The starting design was an antibody Fv that sat against a largely helical surface of its target, a bacterial DUF1841 family protein, with the heavy chain making most of the contact. None of these binders was made or assayed; structures and binding outcomes alike were computed.

Target: MEEHNPRLKKAILQVVSNQLRMNEPPETKETLNRLISEGYSEQDAKELIGAVVSAHIYDMLKEQHEFDNSKYIKDLKKLPELPWDSESKK

Starting design: VH: EVKLHQSGAELVNPGASVKISCKAPGYPFQLGSTEWVKQRPGHGLEWIGEILIVYNKRNYNEKFKDKATFTADTSSNTAYMQLSSLTSDDSAVYYCAKDFYEYWGQGTTVTVSS VL: DIELTQSPSSMYASLGERVTITCKASQDVGNELNWFQQKPGKSPKTLIYHATSLADGVPSRFSGSGSGQDYSLIISSLEFEDMGIYYCLQEYSKEITFGGGTKLELK

In silico complex, binder last:
């Protein structure tokens, strides 16, 4: 999460909130509930999901491709492990 | 301080279509959704739907799925809503909004002549 | 759809007065409740999001409270610029819905 750009942080959290509200993809709400059951606060869980959103949007914009929903879902399921941590294992 | 700019008022005939634009500051236009809202006196505010530009996805209130169509142009940071088959019930002020409705457009008045 | 019922529908208040406007939801909205101000001929302006969070640039005399189905917008000391119509909005369900509004006028 970019600490020096509060507009960016807010926009990312809106993406998370829209996914939860629409239940699309359903894995976002499933992940939120799982993280809460593992001891994270709701806000911390949303910010972890937001970190995954941020990484995927950044890659999509940099590489100029469509959002990869299946990879996004995989990365959600790895939380609290973050995408750049998984990437470094390669 | 961030403002969304909408296209101007429209006076149109029944059965016609109108396309309303909503221009946002560049960054982070692609990240969030653009929300569309109808305001008609005596009928309250109604959510029309949203476009999630990063996902190339459009979600519509069921009431408006055959009335409204959302598009966007990322090169100009502009979202669009087209309203089709206009009737007098479509006469309203239409707003766009972003970022938990913290930023609103100035509104576009559509008047469908009788 | 989740119905939002605002009370009162209109009111008069004096400068410096503490003003409270309520919004009752037909079901629990999980603090996904926003407050807006709209002045004549102007677009709505967000005051409060997530029930209690003050939006950027909004004076601290505004606050939000509540949870579950019952929410309030509070103006601690009314100023002349606070005249207008106030709305609540819920972002809990797939379909976003709005309250009917509360008109606030100077007495």
């Amino acid at each position: 999460m970019e600490e020096h750009n509060p507009r960016l942080k807010k926009a990312i959290l809106q993406v998370v909130s829209n996914q939860l509200r629409m239940n699309e993809p359903p894995e976002t709400k499933e992940t939120l509930n799982r993280l809460i059951s593992e001891g994270y606060s709701e806000q911390d869980a949303k910010e972890l999901i937001g970190a995954v959103v941020s990484a995927h949007i950044y890659d999509m914009l940099k590489e100029q491709h469509e959002f990869d929903n299946s990879k996004y879902i995989k990365d959600l399921k790895k939380l609290p492990e973050l995408p750049w941590d998984s990437e470094s294992k390669k | 301080e961030v403002k969304l700019h909408q296209s101007g008022a429209e006076l149109v005939n029944p059965g016609a279509s109108v396309k309303i634009s909503c221009k946002a500051p560049g960054y982070p236009f692609q990240l969030g959704s653009t929300e569309w809202v109808k305001q008609r006196p005596g009928h309250g505010l109604e959510w029309i739907g949203e476009i999630l530009i990063v996902y190339n996805k459009r979600n519509y209130n069921e009431k408006f799925k055959d009335k409204a169509t959302f598009t966007a142009d990322t090169s100009s940071n502009t979202a669009y809503m087209q309203l089709s088959s206009l009737t007098s019930d479509d006469s309203a002020v239409y707003y766009c909004a972003k970022d938990f409705y913290e930023y609103w457009g100035q509104g576009t008045t559509v008047t469908v002549s009788s | 759809d989740i119905e939002l019922t605002q009370s009162p529908s209109s009111m008069y208040a004096s400068l410096g007065e503490r003003v409270t406007i309520t919004c009752k939801a037909s079901q629990d909205v999980g603090n996904e409740l926003n407050w807006f101000q709209q002045k004549p001929g102007k677009s709505p302006k967000t005051l409060i999001y997530h029930a209690t969070s003050l939006a950027d640039g909004v004076p601290s005399r505004f606050s939000g409270s509540g949870s579950g189905q019952d929410y309030s917008l509070i103006i601690s000391s009314l100023e002349f610029e606070d005249m207008g119509i106030y709305y609540c909005l819920q972002e809990y369900s797939k379909e976003i819905t709005f309250g009917g509004g509360t008109k606030l006028e100077l007495k």

Binder residues carry H: or L: for the heavy or light chain, target residues have no prefix, and numbering is sequential along each chain. CDR-H1 lay against Leu8, Ala11 and Ile57, while CDR-H2 covered Val15, Asn18, Met22, Ile57, Met60 and Phe67. In CDR-H3, H:Phe100 rested along the helix from Lys10 to Ser17, and CDR-L3 met Arg21 and Met22. Salt bridges joined H:Glu50 to Arg21, H:Lys57 to Glu24, H:Glu102 to Lys10 and L:Glu32 to Lys46. Each variant was built on the best design so far, the incumbent, and its changes were kept only if it ranked higher.

Carrying H:F100D + L:S93R + L:K94E, the binder formed a predicted interaction that matched the incumbent's. The H:Phe100 ring had lain against Lys10, Leu13, Gln14 and Ser17, whereas aspartate reached only Gln14. In CDR-L3, L:Arg93 came near the like-charged Lys29, and L:Glu94 kept the backbone hydrogen bond to Arg21 but left Met22. The contacts did not explain why these losses were tolerated.

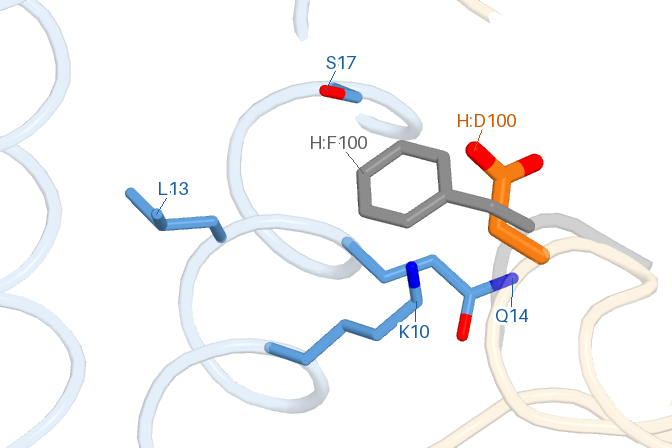
H:F100D beside Lys10, Leu13, Gln14 and Ser17, with the old side chain gray, the new one orange and target residues blue. These views use one predicted model apiece and draw its polar contacts as dashes; the discussion ignores those that don't recur across predictions.

L:Y49H made no appreciable difference to predicted binding. This framework tyrosine had only grazed Lys10, and histidine found no lasting contact. H:Phe100 also slipped off Lys10, suggesting that neither contact mattered much.

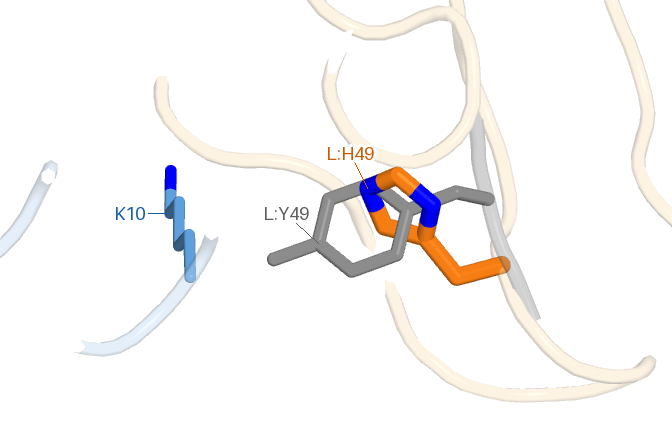
L:Y49H beside target Lys10.

The H:Y55N variant looked like neither a better nor a worse binder in the model. In CDR-H2, the tyrosine had covered Val15 and Phe67 and hydrogen-bonded to Gln19, all of which the smaller asparagine gave up. CDR-H3 also adjusted, with H:Asp99 and H:Tyr101 taking over Gln14 as H:Phe100 lost much of its packing. The tyrosine was apparently more dispensable than its contacts implied.

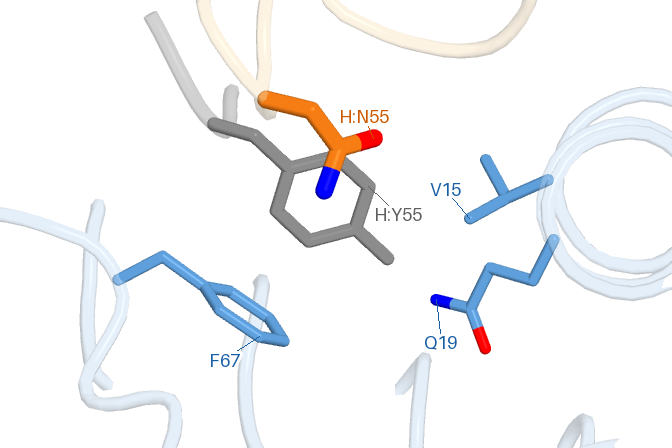
H:Y55N with target Val15, Gln19 and Phe67.

With H:Y55L + H:E102Y + L:I96Q, the computed interaction was far weaker than the incumbent's. The variant could not be placed reliably, so its contacts were unknown. Besides the CDR-H2 tyrosine, it lacked the CDR-H3 glutamate that had paired with Lys10 and the CDR-L3 isoleucine that had leaned on Arg21. The earlier tolerance of H:Y55N cast suspicion on the latter two changes, though neither was isolated.

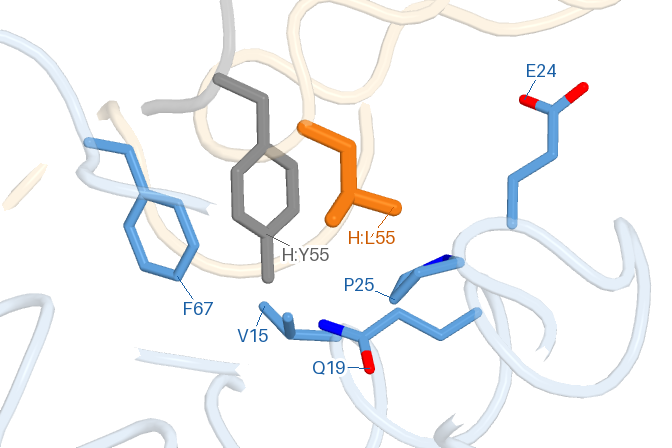
H:Y55L laid onto the incumbent's pose, with target Val15, Gln19, Glu24, Pro25 and Phe67.

H:D99Y made predicted binding stronger. The CDR-H3 aspartate had rested against Lys10, while tyrosine reached Arg7 and Ala11. Elsewhere, H:Tyr103 gained Arg7 and H:Lys57 gained Met22, although H:Val54 left Met60. A broad ring probably suited the surface formed by a small alanine and the aliphatic stem of an arginine. This variant became the incumbent.

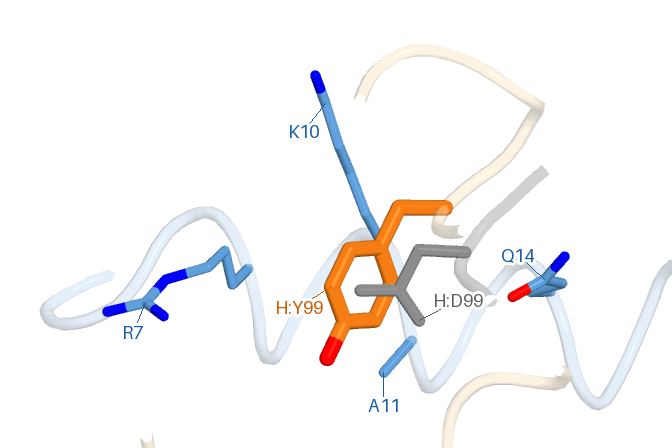
H:D99Y with target Arg7, Lys10, Ala11 and Gln14.

The H:Y99D + L:Y92K + L:K94S variant was modelled as a far worse binder than the incumbent. Restoring aspartate removed the ring from Arg7 and Ala11. L:Ser94 lost the backbone hydrogen bond to Arg21, which L:Lys92, like the tyrosine before it, merely brushed. The pose shifted, and H:Ser33 exchanged its hydrogen bonding with Gln14 for Asn18. The reversion likely contributed, but the light-chain changes may have added to the cost.

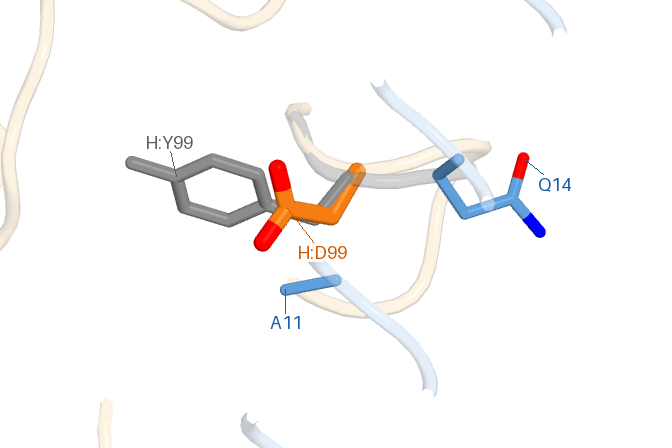
H:Y99D with target Ala11 and Gln14, the old binder laid onto the new pose.

Carrying H:Y27F + H:L31I + L:S93F, the binder was predicted to hold the target more strongly than the incumbent did. In CDR-H1, H:Leu31 had by then been touching only Ile57, and isoleucine added Ala11 and Ile12. The ring at H:27 moved from Leu8 to Arg7, while L:Phe93 skimmed Arg21 much as serine had. Fuller coverage of the hydrophobic patch was a plausible cause, but no single change could be credited. All three were carried forward.

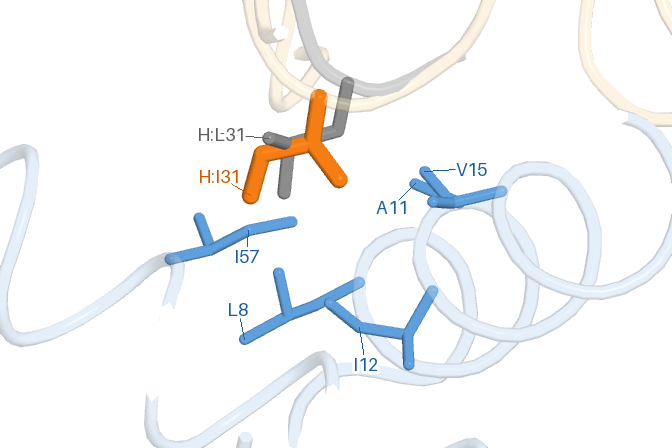
H:L31I among target Leu8, Ala11, Ile12, Val15 and Ile57.

H:I31L + H:K57A + L:F93G weakened computed binding. This time leucine kept the same partners as isoleucine, and L:Gly93 remained marginal to Arg21. The clearest loss was the salt bridge from H:Lys57 in CDR-H2 to Glu24, which alanine could not form. That may have been the cause, although side-chain shape at H:31 or a more flexible CDR-L3 could also have mattered.

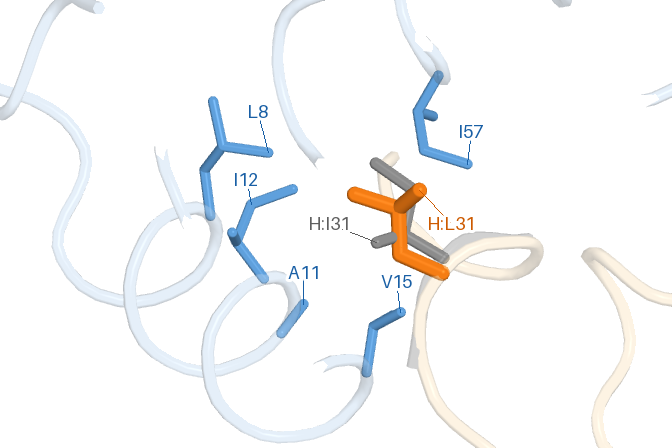
H:I31L among target Leu8, Ala11, Ile12, Val15 and Ile57.

The L:E32D variant looked level with the incumbent in the predictions. The CDR-L1 glutamate had paired with Lys46 while sitting near Glu42, and the shorter aspartate engaged neither. Losing an attraction and a repulsion together may have cancelled out.

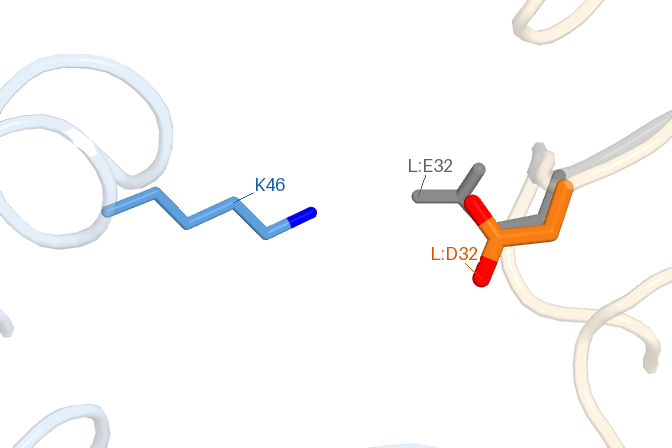
L:E32D beside target Lys46.

With H:E50R + H:N59R, the modelled interaction was far weaker than the incumbent's. In CDR-H2, H:Glu50 had formed a salt bridge with Arg21, and H:Asn59 had lain against Met22. No dependable pose emerged for the variant. Replacing Arg21's acidic partner and adding further positive charge nearby probably turned attraction into repulsion.

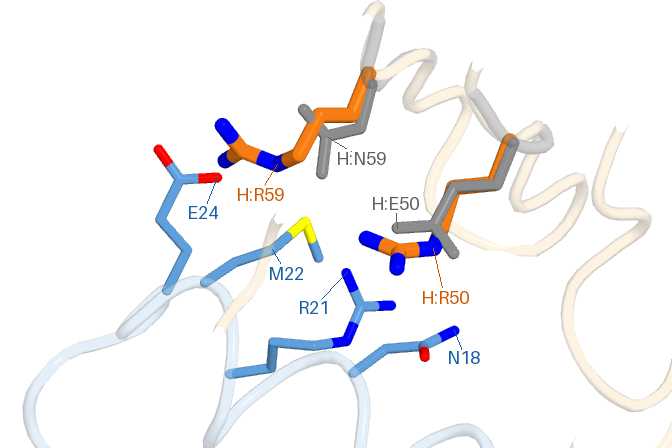
H:E50R + H:N59R laid onto the incumbent's pose, with target Asn18, Arg21, Met22 and Glu24.

H:S33R made predicted binding weaker. This CDR-H1 serine had hydrogen-bonded to Gln14 through both backbone and side chain. Arginine kept the backbone bond, lay against Gln14 and bonded to Asn18, but it sacrificed the hydroxyl's bond and brought positive charge close to Arg21. H:Ile31 also lost Ile12. Charge and bulk seemed to outweigh the new contacts.

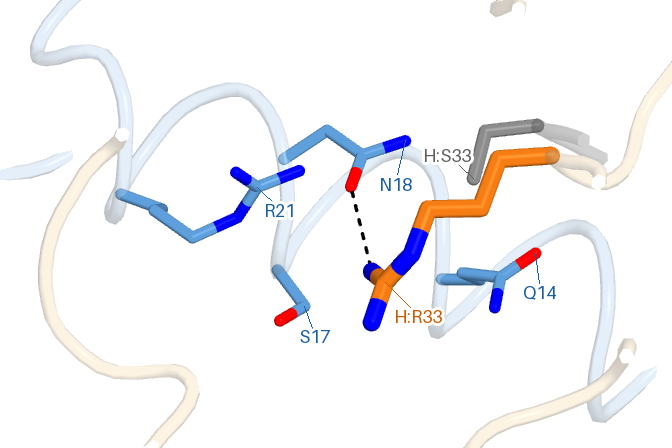
H:S33R with target Gln14, Ser17, Asn18 and Arg21.

The H:Y99F variant was computed to bind about as well as the incumbent. Phenylalanine stayed on Ala11 but released Arg7, which H:Phe29 and H:Tyr103 picked up through packing and a hydrogen bond, respectively. Taken with the aspartate results, this suggested that the ring mattered more than its hydroxyl.

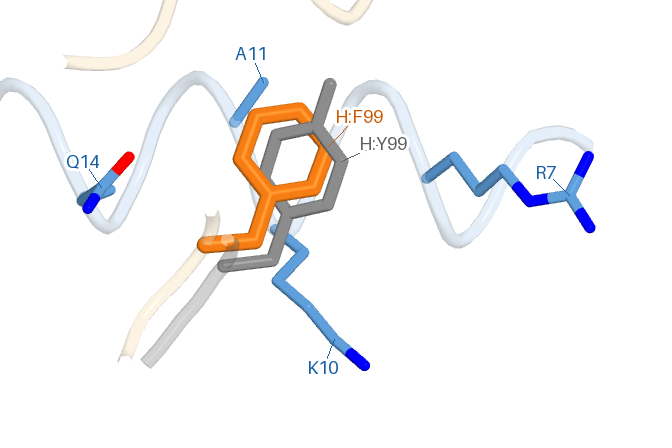
H:Y99F with target Arg7, Lys10, Ala11 and Gln14.

Carrying H:P28D + H:N59K, the binder formed a stronger predicted interaction than the incumbent. In CDR-H1, aspartate preserved proline's packing against Arg7 and Leu8 and added a salt bridge to Arg7. H:Lys59 stayed on Met22, as asparagine had. H:Glu50 gained a hydrogen bond to Asn18, and H:Tyr55 traded Gln19 for Ile57 and Met60, while H:Ile31 left Ile12 and H:Val54 left Met60. The new charge pair was the simplest explanation, though the changes were not separated. Both were kept.

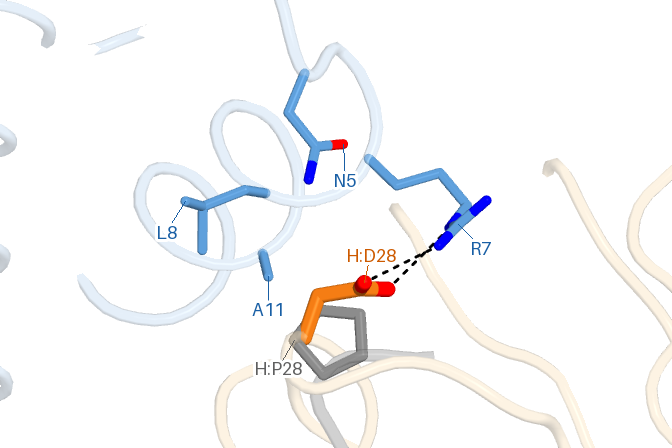
H:P28D with target Asn5, Arg7, Leu8 and Ala11.

L:F93Y + L:I96L left expected binding essentially unchanged. L:Phe93 had by now acquired a backbone hydrogen bond to Arg21, which dwindled to a glancing contact with tyrosine. Leucine lay against Arg21 as isoleucine had, and the H:Pro25 backbone gained a bond to Arg7. CDR-L3 appeared to accept these conservative replacements.

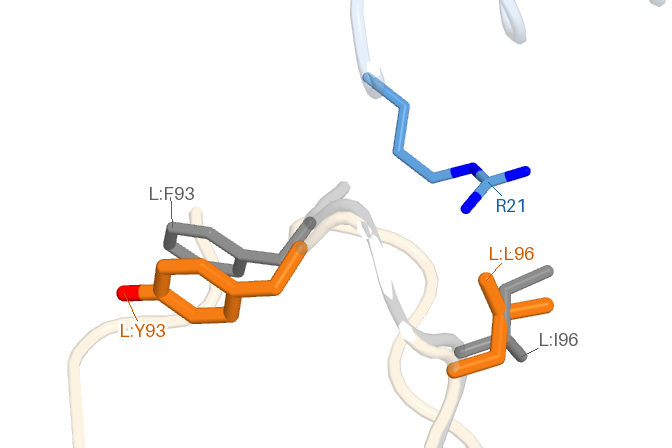
L:F93Y + L:I96L around target Arg21.

The H:F27W + H:I31L + H:F100H variant looked like a far worse binder than the incumbent in the model. H:Phe27 had been contacting Leu61, H:Ile31 had covered Ala11 and Ile57, and H:Phe100 had lain on Leu13, Gln14 and Ser17. The variant's placement was too uncertain to show what replaced these contacts. Tryptophan may have crowded CDR-H1, and histidine may have suited Leu13 poorly, though polar aspartate had been tolerated at H:100 in an earlier combination.

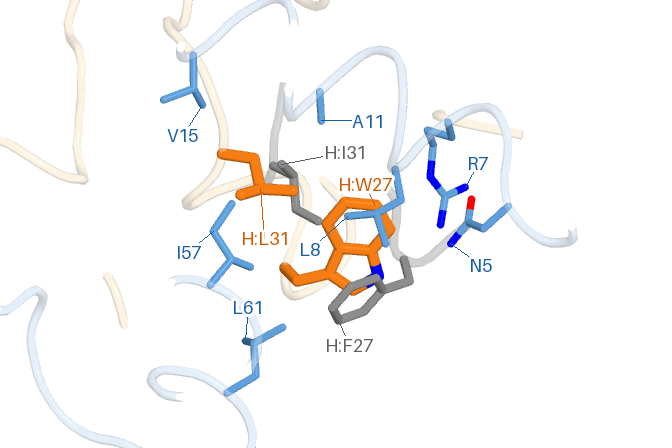
H:F27W + H:I31L with target Asn5, Arg7, Leu8, Ala11, Val15, Ile57 and Leu61.

With H:L52V, the predicted interaction roughly matched the incumbent's. The CDR-H2 leucine had pressed against Asn18, which the shorter valine scarcely reached. A salt bridge appeared between L:Asp56 and Lys10, so the lost packing may have been either minor or offset.

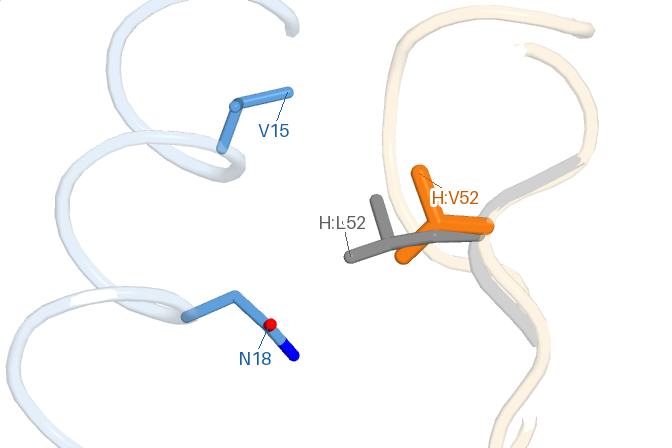
H:L52V beside target Val15 and Asn18.

The best design overall carried H:Y27F + H:P28D + H:L31I + H:N59K + H:D99Y + L:S93F. It was predicted to bind far better than the start, with a confidently modelled interface.

Final design: VH: EVKLHQSGAELVNPGASVKISCKAPGFDFQIGSTEWVKQRPGHGLEWIGEILIVYNKRKYNEKFKDKATFTADTSSNTAYMQLSSLTSDDSAVYYCAKYFYEYWGQGTTVTVSS VL: DIELTQSPSSMYASLGERVTITCKASQDVGNELNWFQQKPGKSPKTLIYHATSLADGVPSRFSGSGSGQDYSLIISSLEFEDMGIYYCLQEYFKEITFGGGTKLELK

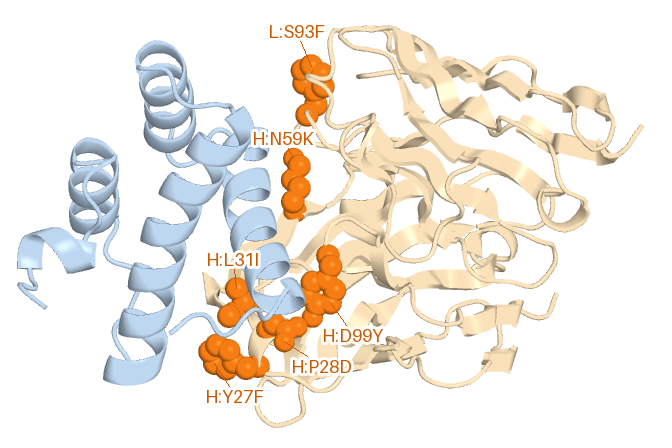
The final complex, with the target pale blue, the binder pale orange and side chains that differ from the start as orange spheres.

The predictions favored a binder that followed the target helix from Arg7 to Met22, pairing its basic residues with acids and covering the nonpolar surface between them. The best-isolated preference was an aromatic ring at H:99 over Ala11, with tyrosine or phenylalanine serving. Grouped changes supported aspartate at H:28 for Arg7, phenylalanine at H:27 and isoleucine at H:31 for the patch around Ala11, Ile57 and Leu61, and lysine at H:59 against Met22. The predictions also favored a small hydrogen-bonding residue at H:33 for Gln14 and, less directly, keeping H:Glu50 for Arg21, H:Glu102 for Lys10, H:Lys57 for Glu24 and an aliphatic side chain at L:96. H:52, L:32 and L:49 tolerated the replacements tried, and H:55 accepted asparagine. The changes to avoid, on these predictions, were arginines close to Arg21, as at H:33 and H:50, and combinations that stripped away a salt bridge along with other interface side chains.